Student: How does a binder grip a site that mixes exposed loop backbone, a few greasy side chains and an acidic helix? The target is the phage tail termination protein from Providencia: MKSSDVFEAIADWLESHGFNAGYKLQKRFWNETENSQLVRFMLIQNMSDGRSEEAFIDDSYRIVLISARNETNIDDIDDLASMIRNTMIDDYKSGCITMMRPIGGGSSFMSENRTFFEINFNTIISR

The starting minibinder has 63 residues: MSERDIEDLEDIIWRIKAQERLVKIHLPKASKGNQIAIIEEGIQLVESASEELQKIKEDVEKE

Folding the sequences together gives this model.
Amino acid sequence: MKSSDVFEAIADWLESHGFNAGYKLQKRFWNETENSQLVRFMLIQNMSDGRSEEAFIDDSYRIVLISARNETNIDDIDDLASMIRNTMIDDYKSGCITMMRPIGGGSSFMSENRTFFEINFNTIISR
Amino acid sequence: MSERDIEDLEDIIWRIKAQERLVKIHLPKASKGNQIAIIEEGIQLVESASEELQKIKEDVEKE
């Protein structure tokens, strides 16, 4: 069981629900190309190193939804973030992850002419 | 065709399959706002895929 299995489990969950349809899905690091101004991104990141060992691993992750550059119609991204959070409450397992649980109400900010929406959640991973 | 072009093409296919799942699973129970969000995901897929395909086509033409 590797840390990459957790990233894959989150990606599989997003894909199984189709949430990544309008987004280029990436793990760990955001990789932007010069021709990606009209591309939206969906990024999976580990947030903390506060895991326990032995029987299970308790850790925090986030899904970051990233708008295209200079995009003005972003309400649908916010609605998708809410849809992801609400779905995770009812469907909280994937692969090695035995429980996903949203943390807080989410957040958004602007950077480099893009808007970022964050969905933070805890994971409990079985060994 | 380059390895990167093949990967981009495979990503497009994966996202098309994602749109099918999004519509099948979430559209029937969606509020009006969520229906618009699901449609917008499809619009973003088509726009970005069209750009990527044109780039792949140009790469192949150059050989």
């Amino acid at each position: 069981m590797k840390s990459s299995d957790v990233f894959e489990a989150i990606a599989d969950w997003l894909e199984s629900h189709g949430f990544n349809a309008g987004y280029k899905l990436q793990k760990r690091f955001w990789n932007e190309t010069e021709n990606s101004q009209l591309v939206r991104f969906m990024l999976i990141q580990n947030m903390s190193d506060g895991r326990s060992e032995e029987a299970f691993i308790d850790d925090s992750y986030r899904i970051v939804l990233i708008s295209a550059r200079n995009e003005t119609n972003i309400d649908d991204i916010d609605d998708l973030a809410s849809m992801i959070r609400n779905t995770m409450i009812d469907d909280y397992k994937s692969g090695c992850i035995t429980m996903m649980r949203p943390i807080g109400g989410g957040s958004s900010f602007m950077s480099e002419n893009r808007t970022f929406f964050e969905i933070n959640f805890n994971t409990i991973i079985s060994r | 065709m380059s390895e990167r072009d093949i990967e981009d093409l495979e990503d497009i296919i994966w996202r098309i399959k994602a749109q099918e799942r999004l519509v099948k699973i979430h559209l029937p129970k969606a509020s009006k706002g969520n229906q618009i969000a699901i449609i917008e995901e499809g619009i973003q897929l088509v726009e970005s895929a069209s750009e990527e395909l044109q780039k792949i086509k140009e790469d192949v033409e150059k050989e």

Tutor: It has to make up for the water it displaces. We compare each design with the incumbent, the best so far, and every mutation is in the binder. Structures and outcomes here are computed, so experiments might disagree.

Student: Ala18 touches target Gly18, Asn20 and Ala21, while Glu41 hydrogen-bonds to the backbone of target Ala21 and Gly22. What is expected from Ala18→Val with Glu41→Thr?

Tutor: Probably much weaker binding, with no reliable placement on the target. Valine may crowd the loop, but either mutation could be responsible.

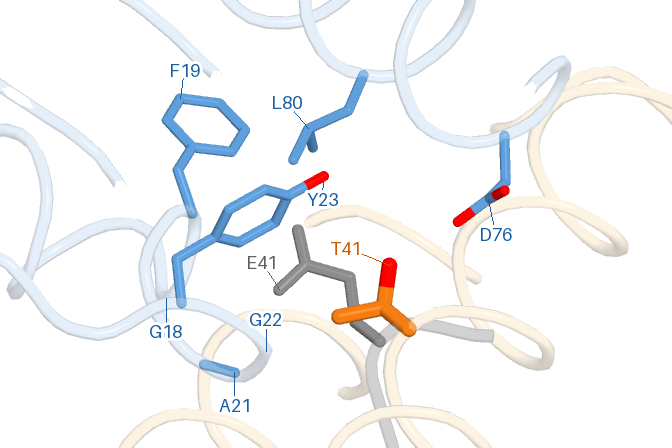
Glu41→Thr, with the old side chain gray, the new one orange, and target residues including Ala21, Gly22 and Leu80 blue. Throughout, dashed lines are the polar contacts of just the one model drawn; the text goes by what most predictions agree on, which may be fewer bonds.

Student: Asp8 forms a salt bridge with target Lys24, and Arg15 touches target Ala21. Is Asp8→Gln with Arg15→Phe harmful or helpful?

Tutor: Very harmful in the prediction, which finds no convincing complex. Losing the charge pair may matter, as may the rigid ring.

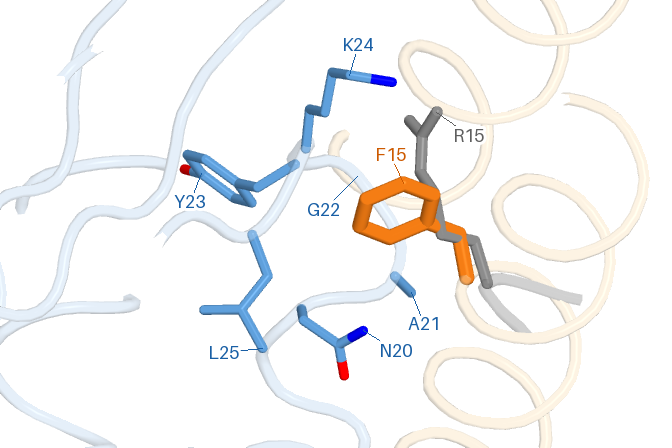
Arg15→Phe overlaid on the incumbent's pose, near target Ala21 and Lys24.

Student: Gln44 lies against target Gly22 and Arg40. Would you keep Gln44→Asp or drop it?

Tutor: Drop it; predicted binding suffers badly and the placement becomes uncertain. Aspartate may be too short, or costly to strip of water, despite the nearby arginine.

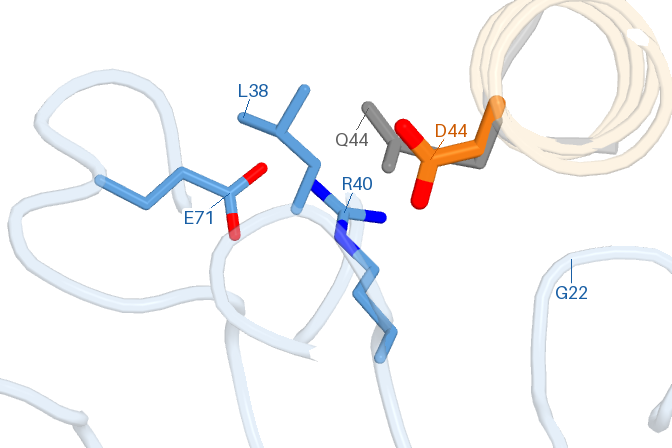
Gln44→Asp overlaid on the incumbent's pose, near target Gly22 and Arg40.

Student: Arg21 hydrogen-bonds to target Glu15's backbone, and Glu51 grazes target Asn35 and Leu38. Tighter or looser after Arg21→Ser with Glu51→Met?

Tutor: Far looser, as modelled, with no dependable arrangement. Arg21 has more contact to lose, though this pair cannot assign blame.

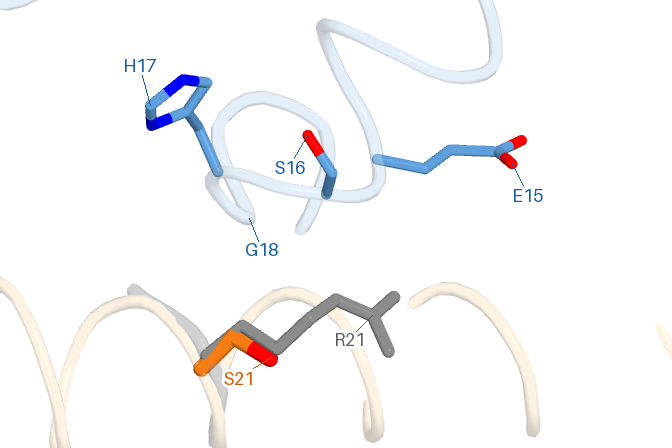
Arg21→Ser overlaid on the incumbent's pose, near target Glu15 and Ser16.

Student: Leu22 rests on target Gly18 and Phe19, and Ser48 brushes target Val39. Would Leu22→Gly with Ser48→Tyr make a poorer binder?

Tutor: Yes, a much poorer one is predicted, without a clear docking. Glycine removes hydrophobic surface and tends to loosen helices; tyrosine's bulk may also contribute.

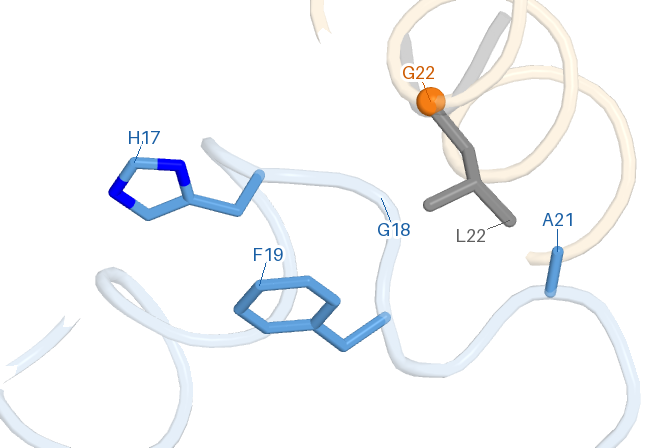
Leu22→Gly overlaid on the incumbent's pose, near target Gly18 and Phe19.

Student: Trp14 touches target Glu15. His26 hydrogen-bonds to target His17 and contacts its neighbours Phe19, Met83 and Thr87. What should Trp14→Ala with His26→Thr do?

Tutor: Binding is expected to fall sharply, and no trustworthy complex emerges. Both side chains shrink, plausibly costing contact.

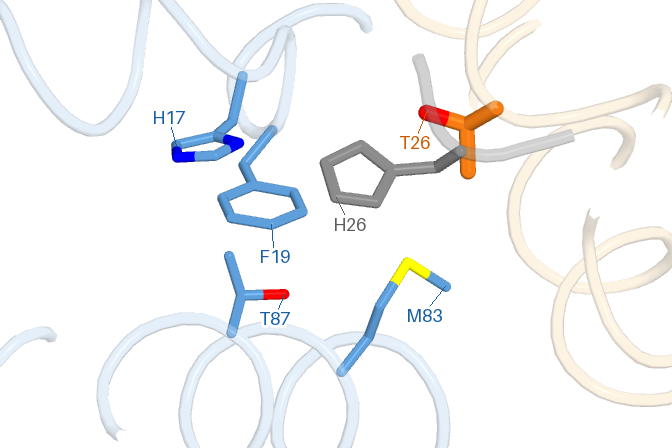
His26→Thr overlaid on the incumbent's pose, near target His17 and Phe19.

Student: Gly33 only just reaches target Asp79. Does Gly33→His help or harm?

Tutor: It greatly harms predicted binding. With no reliable structure, the contacts cannot say why.

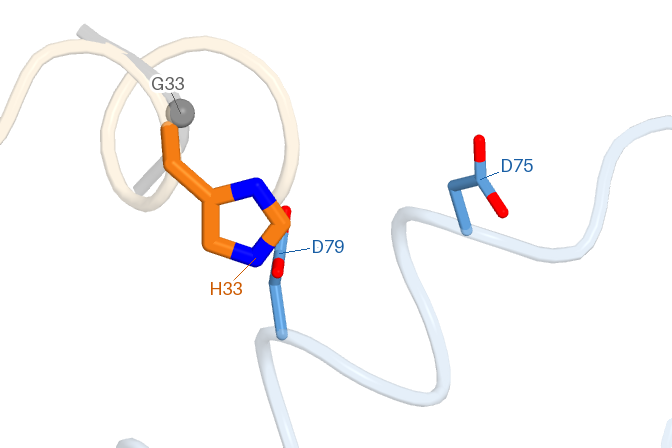
Gly33→His overlaid on the incumbent's pose, near target Asp75 and Asp79.

Student: Arg21 touches target Ser16 besides bonding to target Glu15. Keep or drop Arg21→Ser alone?

Tutor: Drop it; computed binding falls steeply, with no settled placement. This mutation suffices without Glu51→Met, probably because serine cannot reach the target's backbone.

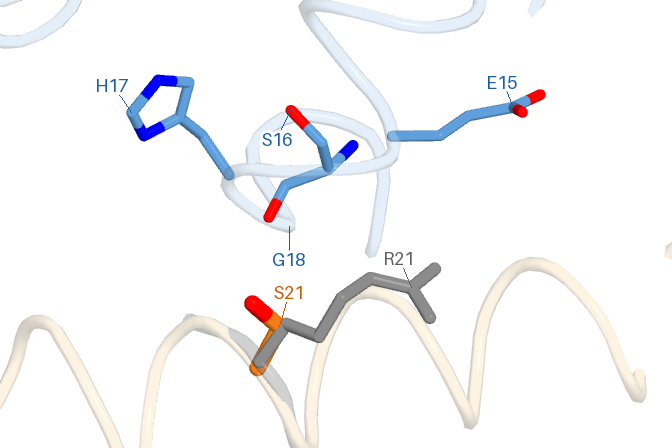
Arg21→Ser overlaid on the incumbent's pose, near target Glu15 through Gly18.

Student: Arg15 and Ala18 both meet the target loop at Ala21. Suppose Arg15→Tyr and Ala18→Ser are present: is the binder poorer?

Tutor: Yes, far poorer by prediction, and its position is unresolved. Both designs with an aromatic residue at binder position 15 fare badly, but neither isolates it.

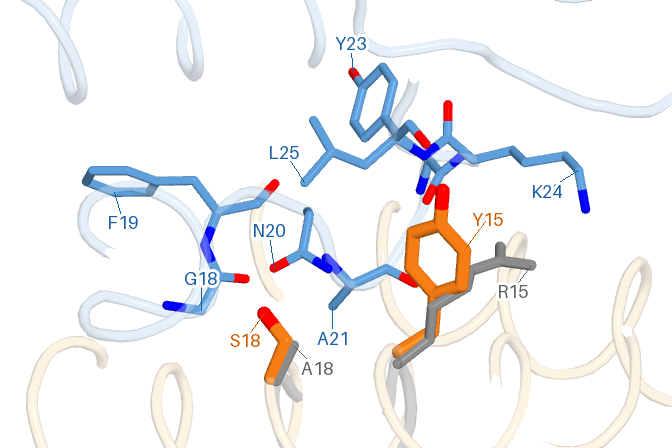
Arg15→Tyr and Ala18→Ser overlaid on the incumbent's pose, near target Asn20 and Ala21.

Student: Besides its backbone hydrogen bonds, Glu41 touches target Gly22, Tyr23 and Leu80. What is expected from Glu41→Ile?

Tutor: Probably improved binding, so this replaces the start as incumbent. Ile41 nestles against target Ala21, Asp76 and Leu80. Binder Arg15 shifts to target Gly22, while binder Asp11 and Ile25 gain target Lys24 and His17, respectively. Burying a hydrocarbon here likely costs less than burying a carboxylate, even a hydrogen-bonded one.

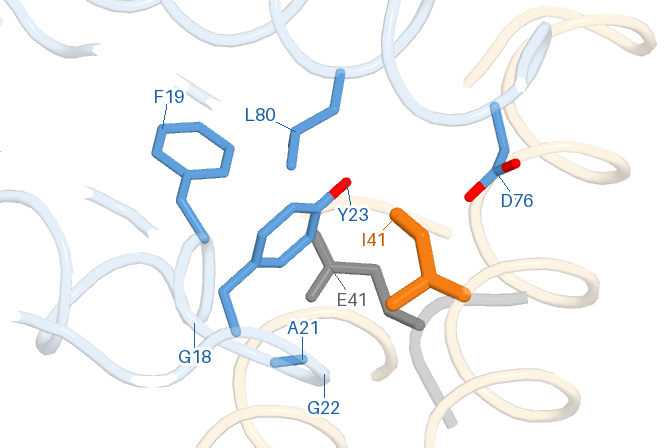
Glu41→Ile beside target Ala21, Asp76 and Leu80.

Student: Gly33 still skims target Asp79, and Lys55 hydrogen-bonds to target Asn35's backbone. Tighter or looser after Gly33→Arg with Lys55→Phe?

Tutor: Tighter, as modelled, and both carry forward. Arg33 forms a salt bridge with target Asp79, Phe55 leans on target Asn35, and binder His26 leaves target Thr87. Arginine offers reach and a dependable charge that histidine lacks, a plausible advantage, although phenylalanine may share the credit.

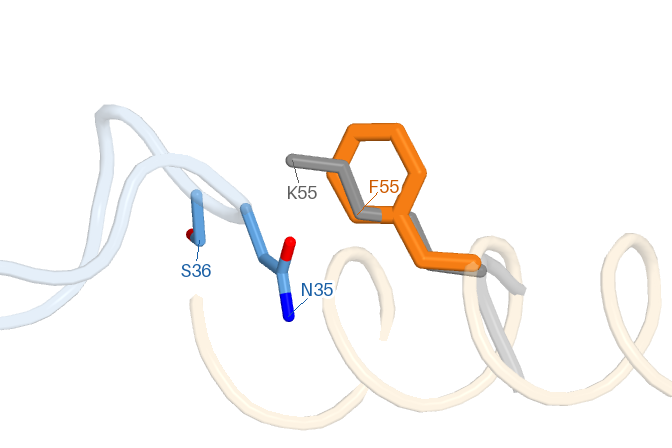
Lys55→Phe beside target Asn35 and Ser36.

Student: Gln44 now hydrogen-bonds to target Leu38's backbone and touches target Arg40. Would you keep Gln44→Leu?

Tutor: Drop it; predicted binding suffers greatly. Leucine still meets target Arg40, but its side chain cannot hydrogen-bond, which likely explains the loss.

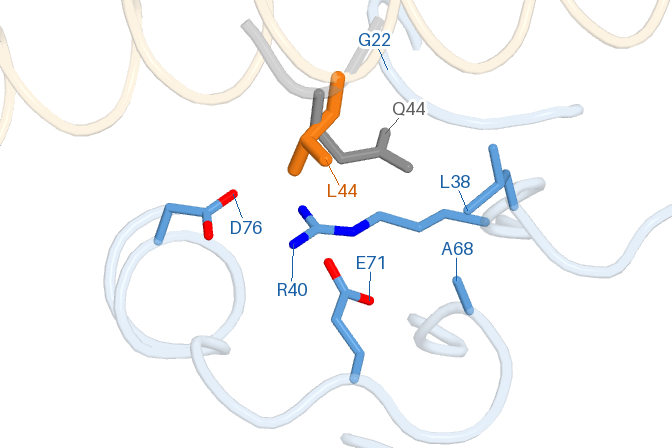
Gln44→Leu beside target Leu38 and Arg40.

Student: With Gln44 holding those contacts and Glu52 against target Val39, would Gln44→Trp with Glu52→Gln give a poorer binder?

Tutor: Yes, a far poorer one in the prediction. Trp44 spreads over target Gly22, Arg40, Ala68 and Glu71 without the backbone bond, and Gln52 scarcely reaches target Val39. Among other shifts, binder Asp8 loses its salt bridge. Broader contact seemingly cannot replace glutamine's fit, though the second mutation clouds this.

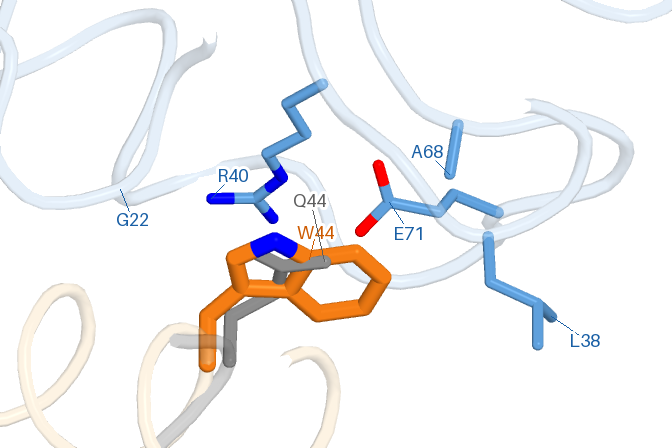
Gln44→Trp beside target Leu38, Arg40 and Glu71.

Student: Arg4 touches target Thr33, and Asn34 touches target Met83. What is the outlook for Arg4→Leu with Asn34→Val?

Tutor: Diminished binding is expected. Val34 keeps target Met83, which binder His26 also reaches, but Leu4 has no lasting contact and binder Asp8 loses its bridge to target Lys24. The first helix may lose anchoring near its start, though valine could also be responsible.

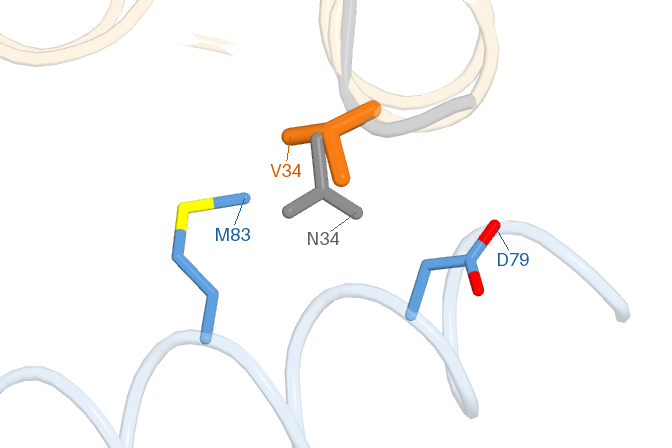
Asn34→Val beside target Asp79 and Met83.

Student: Trp14 now hydrogen-bonds to target Glu15, and Glu40 sits against the similarly charged target Asp76. Is Trp14→Arg with Glu40→Lys harmful or helpful?

Tutor: Helpful, by prediction, and both join the incumbent. Lys40 forms a salt bridge with target Asp75, hydrogen-bonds to target Asn73 and still touches target Asp76. Arg14 only grazes target Glu15 and Asn20. Turning repulsion into attraction is the likeliest reason, but neither mutation appears alone.

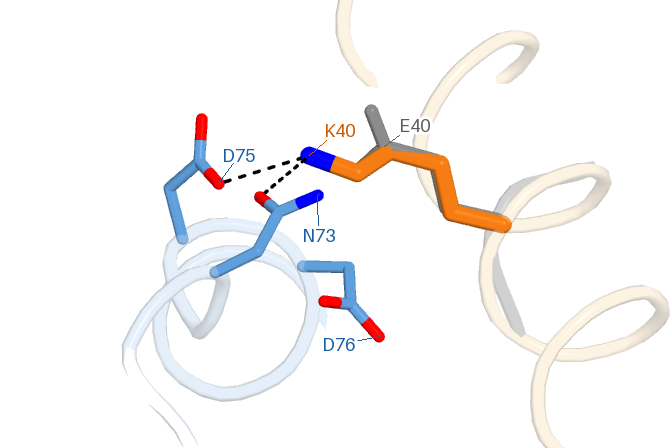
Glu40→Lys beside target Asn73, Asp75 and Asp76.

Student: Leu22 covers target Gly18 and Phe19, while Ile25 brushes target Ser16 and His17. Tighter or looser after Leu22→Tyr with Ile25→Leu?

Tutor: Much looser, as computed. Tyr22 adds target Met83 and Leu25 settles on target His17, but binder His26 stops packing against that histidine and bonds to its backbone instead. Together they may disturb His26's fit.

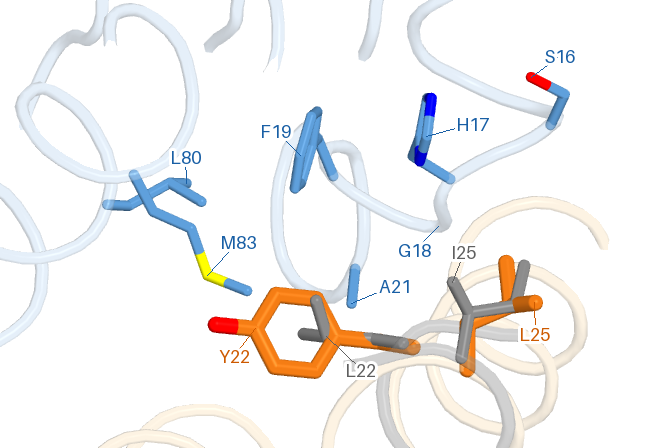
Leu22→Tyr and Ile25→Leu beside target His17, Phe19 and Met83.

Student: Ala18 faces target Gly18, Asn20 and Ala21, and Gln44 bonds to target Leu38. Would Ala18→Ser with Gln44→Leu leave a poorer binder?

Tutor: Yes, a poorer one is predicted. Ser18 keeps alanine's contacts and adds a hydrogen bond to target Asn20. Leu44 again lacks the backbone bond, the probable cause, and binder Arg15 and Leu45 lose target Gly22. The setback is smaller than with Gln44→Leu alone, but the incumbent differs, so serine cannot be credited.

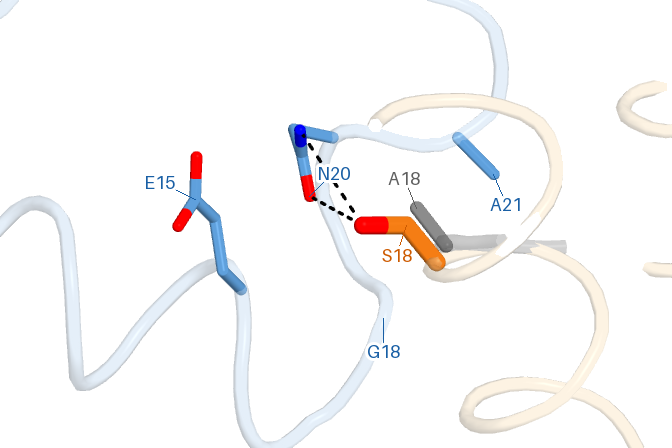
Ala18→Ser beside target Gly18, Asn20 and Ala21.

Student: Which design is best overall?

Tutor: The one carrying Trp14→Arg, Gly33→Arg, Glu40→Lys, Glu41→Ile and Lys55→Phe, predicted to bind far better than the start: MSERDIEDLEDIIRRIKAQERLVKIHLPKASKRNQIAIIKIGIQLVESASEELQFIKEDVEKE

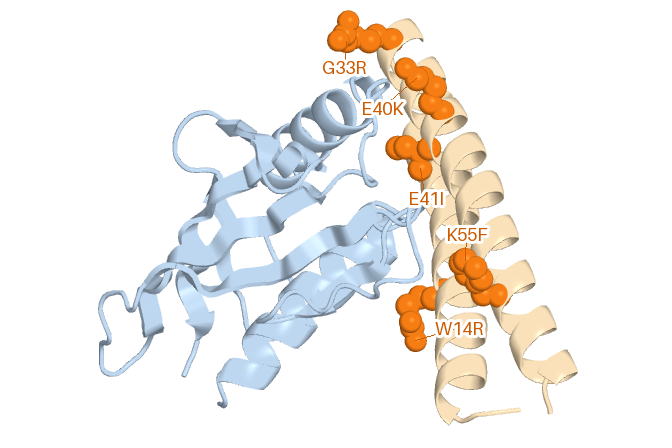
The final complex, with the target pale blue, the binder pale orange and side chains that differ from the start as orange spheres.

Student: What does this target want from a binder?

Tutor: The predictions favor hydrophobic isoleucine at binder position 41, against target Ala21 and Leu80, and long polar side chains that reach exposed backbone: Arg21 to target Glu15, and Gln44 to target Leu38. Single mutations support all three.

Paired mutations give softer evidence for positive charges at binder positions 33 and 40, facing target Asp79 and Asp75. They also favor keeping the binder's flexible Arg15, small Ala18, aliphatic Leu22 and hydrogen-bonding His26 along the target stretch from His17 to Tyr23.

In the binder, the predictions argue against acids at positions 41, 44 and probably 40, histidine at 33, shortening Arg21, and trading Gln44's hydrogen bond for hydrophobic bulk.